# Substitutions in a minibinder against single-stranded DNA-binding protein

The target is single-stranded DNA-binding protein, which coats exposed single strands of DNA. The binder is a helical protein of 72 residues.

Target sequence: MQHLEVQIYMNNQVTLVGHIGQDPTSYPFGEGKQVVKFSIAVREYSPNTDEEKTLWFDVDAWNGLGDRVMKAITKGREVVLIGRLSLSTYSKEVNGVTVPVTKPVIKLSSFHLCGRKPEAKPEAEAEKSTSGGRRKKAA

Starting binder: GGESMSEEARKKLQELFSKQINEYLETGDAELAYEKFKEEVRSNPLLKKYADREMFYFQDVMQDLREEQRRQ

The site lies mostly on the target's strands, where aromatic Y27, F29, W62 and Y90 sit among charged K37, D58, D60 and K107. The binder meets it mainly with helices 1 and 3. Both chains have a D60.

Every structure and outcome here is a computer prediction, not a measurement. Each mutant is compared with the parent, the best design so far, and its substitutions carry forward only if it becomes the new parent.

## Y57->L and D64->N

Is the binder predicted to bind better with Y57->L and D64->N?

Result: No, far worse. In the parent, binder Y57 rests against target Y27 and K37, while D64 lies on target W62 and forms a salt bridge with K107. The mutant has no reliable pose, so the loss cannot be traced to either substitution.

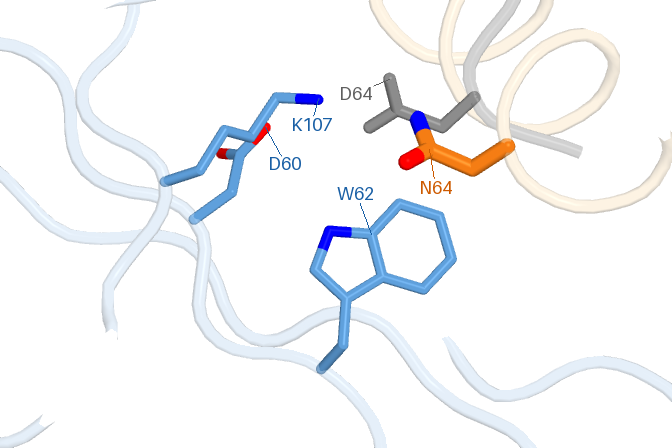
D64->N near target D60, W62 and K107, with the old side chain gray, the new one orange and target residues blue. Here and below, any dashes link polar atoms that lie close in one sampled model; the text goes by what most predictions agree on, which may be fewer bonds.

## L13->K and D60->Q

What is the expected binding outcome of L13->K with D60->Q?

Result: Probably much diminished binding. Binder D60 forms salt bridges with target K37 and K107 and hydrogen-bonds to S88. The longer, neutral Q60 manages only a hydrogen bond to K37. That may explain the drop, though K13 also brings a charge against target Y27, which L13 only grazes.

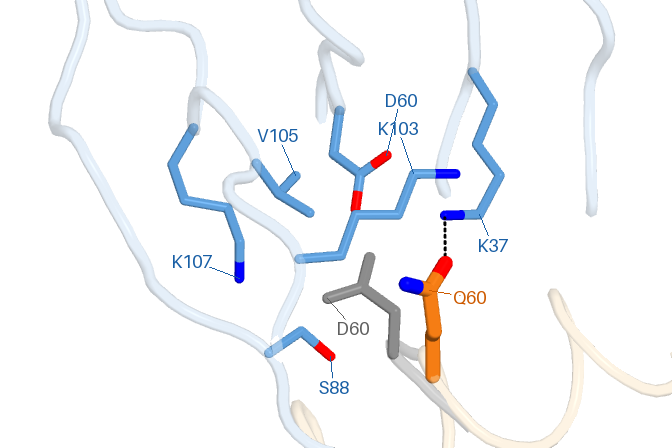
D60->Q with target K37, S88 and K107.

## L13->V and V61->E

Could you tell me whether L13->V with V61->E improves predicted affinity?

Result: No, it drops sharply. V13 gives up a faint contact with target Y27. E61 sits where valine does, against target F29, V35 and W62, and a carboxylate among these nonpolar side chains is plausibly costly.

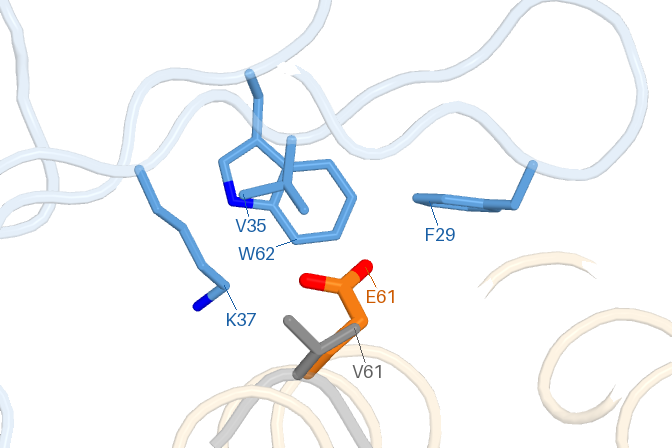
V61->E among target F29, V35 and W62.

## R10->D and Q63->A

In the model, does R10->D with Q63->A tighten or loosen the complex?

Result: It loosens the complex. Binder R10 lies against target T25, which D10 hardly reaches. Alanine cannot make the hydrogen bonds from Q63 to the backbone of target L87 and T89. Either loss could matter.

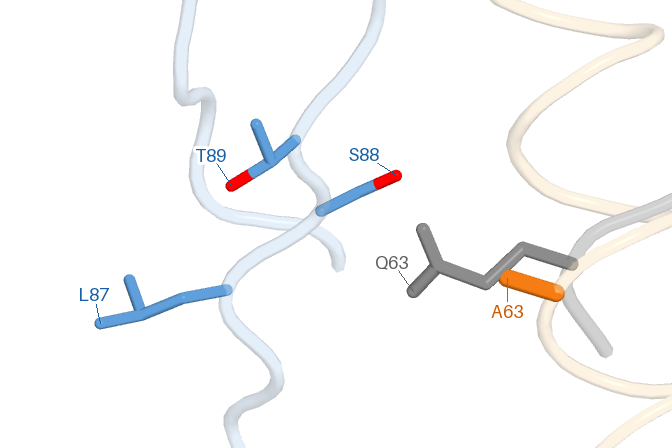
Q63->A beside target L87, S88 and T89.

## V61->T and M62->V

What are V61->T and M62->V likely to do to binding?

Result: Likely enhance it, and this mutant becomes the parent. T61 gives up valine's packing on target F29 and V35, but keeps W62 and hydrogen-bonds to K37. A valine-sized residue with a hydroxyl seems to suit this border between rings and charge. Binder position 62 has no lasting target contact either way, though it may contribute indirectly.

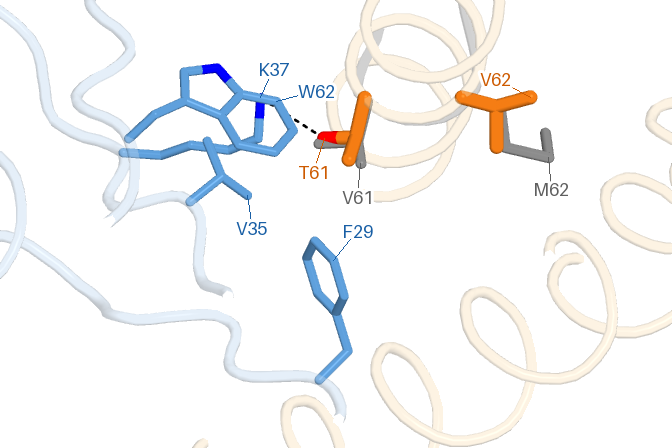
V61->T and M62->V with target F29, V35, K37 and W62.

## E54->A and D60->M

Would E54->A with D60->M hurt the binder's predicted grip?

Result: Yes, it would weaken it. A54 loses the hydrogen bond to target Y27. M60 lies against target S88 and V105 but has no polar group to offer K37 and K107, a likely cost.

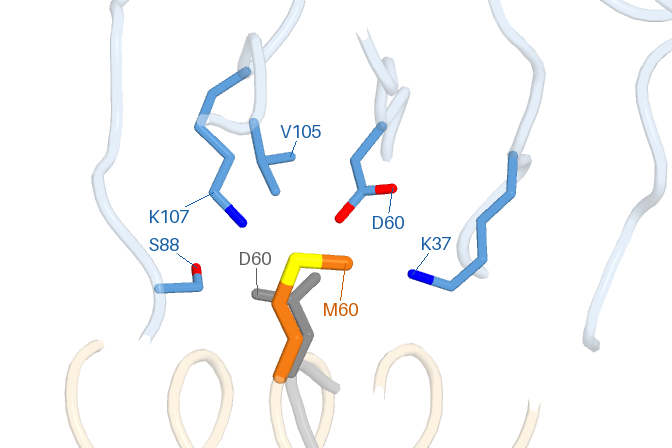
D60->M with target K37, S88, V105 and K107.

## R10->I and S18->G

Is the binder predicted to bind better with R10->I and S18->G?

Result: Yes, better, making this the new parent. I10 leaves target T25, and G18 loses serine's hydrogen bond to the target P28 backbone and most of its contact with F29. Binder N22 shifts its hydrogen bond from the backbone of target G30 to that of F29. Helix 1 may settle differently, but the contacts do not explain the gain.

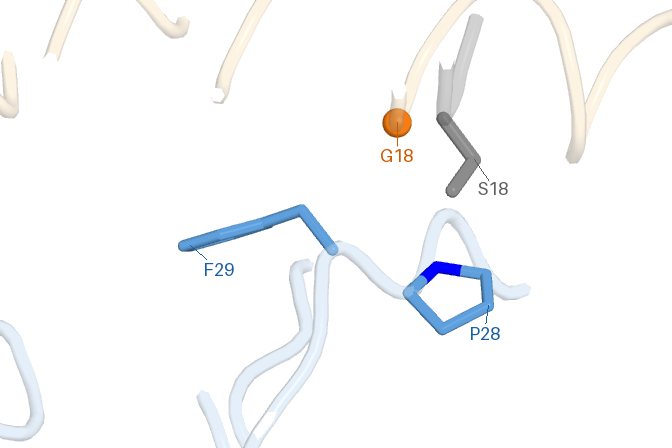
S18->G beside target P28 and F29.

## E54->Q and M55->F

What is the expected binding outcome of E54->Q with M55->F?

Result: Probably unchanged binding, so the parent stays. Like glutamate, Q54 hydrogen-bonds to target Y27 and lies against it, suggesting that the charge is dispensable. Neither residue at binder position 55 steadily touches the target.

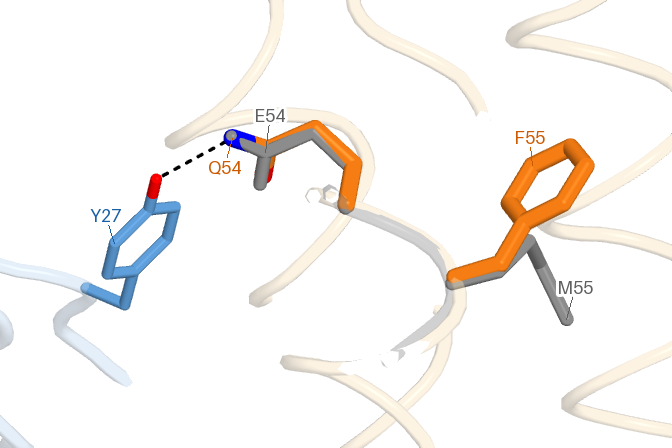
E54->Q and M55->F with target Y27.

## G2->N and E3->G

Could you tell me whether G2->N with E3->G improves predicted affinity?

Result: No, it is steady. In the binder's opening loop, N2 gains contact with target Q22, which position 3 merely brushes before and after. This peripheral contact seems to add little.

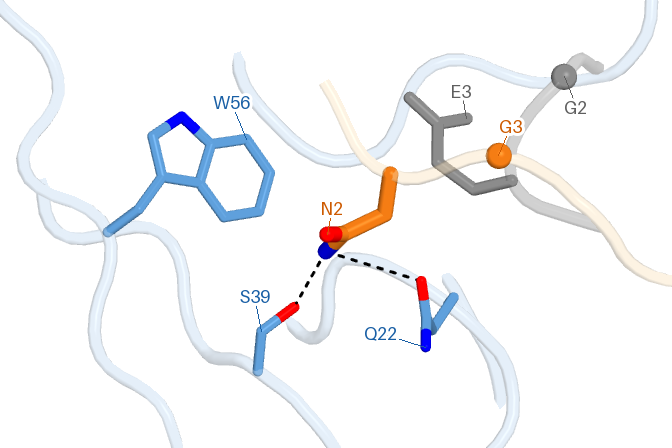
G2->N and E3->G near target Q22, with the old binder laid onto the new pose.

## R53->Q and E54->M

In the model, does R53->Q with E54->M tighten or loosen the complex?

Result: Neither; it is about the same. Binder position 53 trades a faint contact with target Q22 for one with D58. M54 still lies against target Y27 without hydrogen bonding, so packing may be enough here.

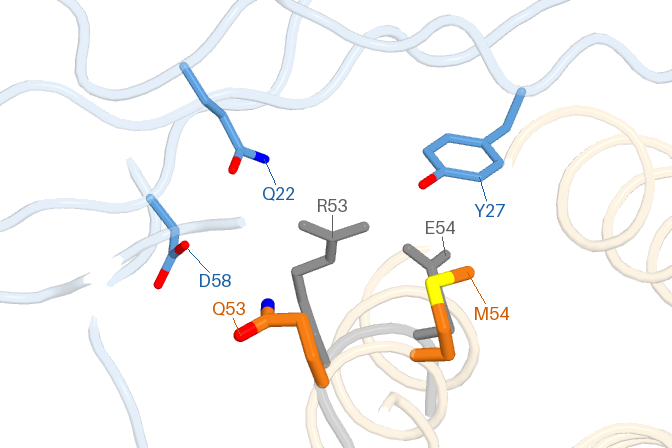
R53->Q and E54->M with target Q22, Y27 and D58.

## D52->L and D60->M

What are D52->L and D60->M likely to do to binding?

Result: Likely diminish it. L52 loses only a faint contact with target K92, though binder R42 also loses its salt bridge to target E93. M60 again abandons target K37 and K107 and the hydrogen bond to S88. As the substitution shared by two weaker mutants, it is the likelier cause.

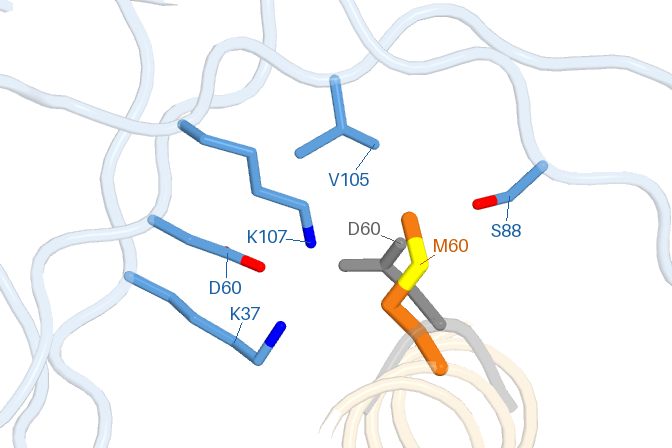
D60->M among target K37, S88, V105 and K107.

## L13->A and D60->N

Would L13->A with D60->N hurt the binder's predicted grip?

Result: No, it should hold steady. A13 retains little of leucine's contact with target Y27. N60 replaces the salt bridges with hydrogen bonds to target D60, S88 and K107. Unlike glutamine or methionine, asparagine matches aspartate's length, so short reach and polarity appear to matter more than charge.

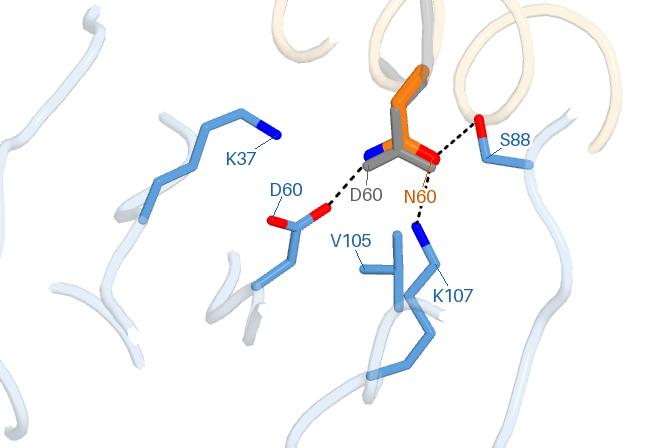
D60->N with target D60, S88 and K107.

## G18->A and E54->Q

Is the binder predicted to bind better with G18->A and E54->Q?

Result: No, about the same. A18 adds a methyl group against target F29, which glycine only skims, and Q54 keeps the hydrogen bond to target Y27. The extra packing brings no evident gain.

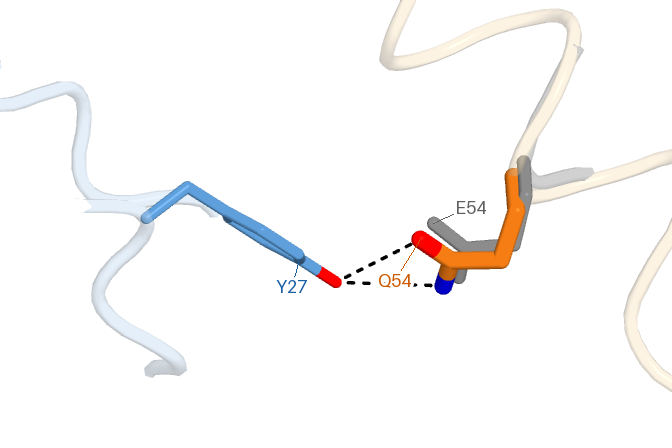
E54->Q beside target Y27.

## E54->Q and D60->N

What is the expected binding outcome of E54->Q with D60->N?

Result: Probably unchanged binding. Q54 preserves the contacts with target Y27, and N60 hydrogen-bonds to target S88 and K107. Amides of matching size seem able to stand in for both acids at once.

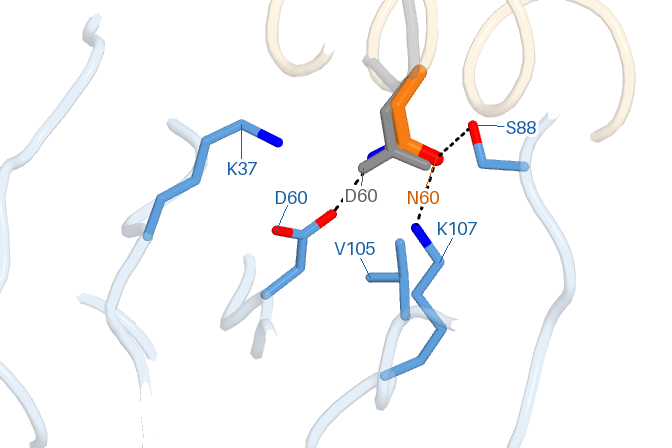
D60->N with target K37, S88 and K107.

## R53->N and Y57->H

Could you tell me whether R53->N with Y57->H improves predicted affinity?

Result: No, it is steady. N53 gives up a marginal contact with target Q22. H57 still lies against target K37 and hydrogen-bonds to Y27 in place of tyrosine's packing. A smaller polar ring appears sufficient.

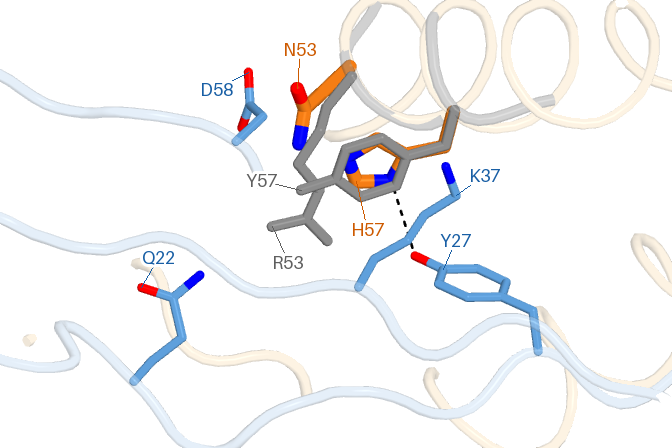
R53->N and Y57->H with target Q22, Y27 and K37.

## Y57->D and R71->W

In the model, does Y57->D with R71->W tighten or loosen the complex?

Result: It loosens the complex greatly. Binder position 71 stays clear of the target. D57 touches target K37 but loses Y27, and binder E54 and F56 lose packing on target Y27 and D58 respectively. Taken with the leucine and histidine mutants, this suggests that position 57 needs a ring, although none changes it alone.

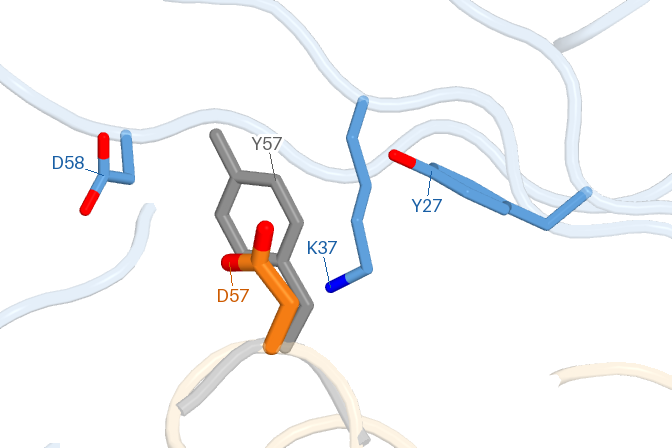
Y57->D with target Y27, K37 and D58.

## I21->V and E68->F

What are I21->V and E68->F likely to do to binding?

Result: Likely nothing. V21 rests on target F29 as isoleucine does. F68 reaches target W62, which E68 does not, yet this added aromatic contact brings no clear benefit.

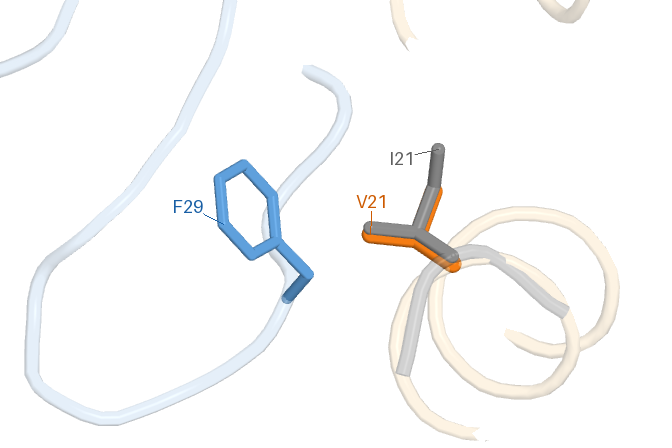
I21->V beside target F29.

## What this target wants

The best design carries R10->I, S18->G, V61->T and M62->V. It is predicted to bind better than the starting binder, with a confidently modelled interface.

Final binder: GGESMSEEAIKKLQELFGKQINEYLETGDAELAYEKFKEEVRSNPLLKKYADREMFYFQDTVQDLREEQRRQ

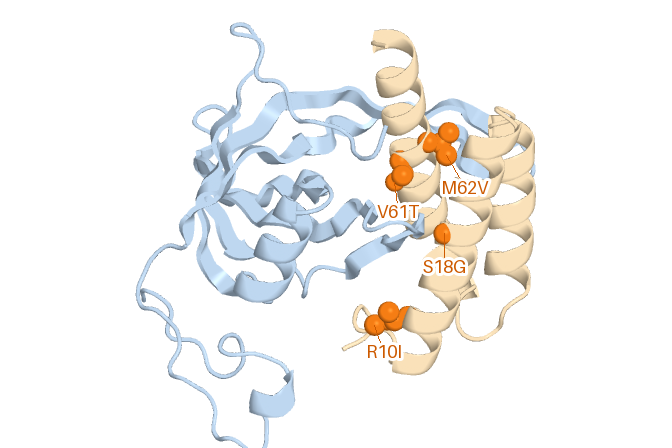
The final complex, with the target pale blue, the binder pale orange and side chains that differ from the start as orange spheres.

Because substitutions come in pairs, preferences at single positions are inferences. The predictions favor a core on binder helix 3: a ring (Y or H) at 57 against target Y27 and K37, a short polar residue (D or N) at 60 facing target S88 and K107, and a small uncharged residue at 61, preferably T, between target K37 and W62. Binder position 54 accepts E, Q or M beside target Y27.

Around this core, the best design keeps F56 against target Y90 and V105, Q63 hydrogen-bonded to target S88 and T89, and D64 paired with target K107. On helix 1, F17 covers target Y27, while I21 and L25 cover F29. Of these supporting residues, F17, L25 and F56 are untested.

The predictions argue against L or D at binder position 57, the longer Q or M at 60, and E at 61. They also counsel caution with Q63->A and D64->N, and show little reward for extra contacts at the edge of the site.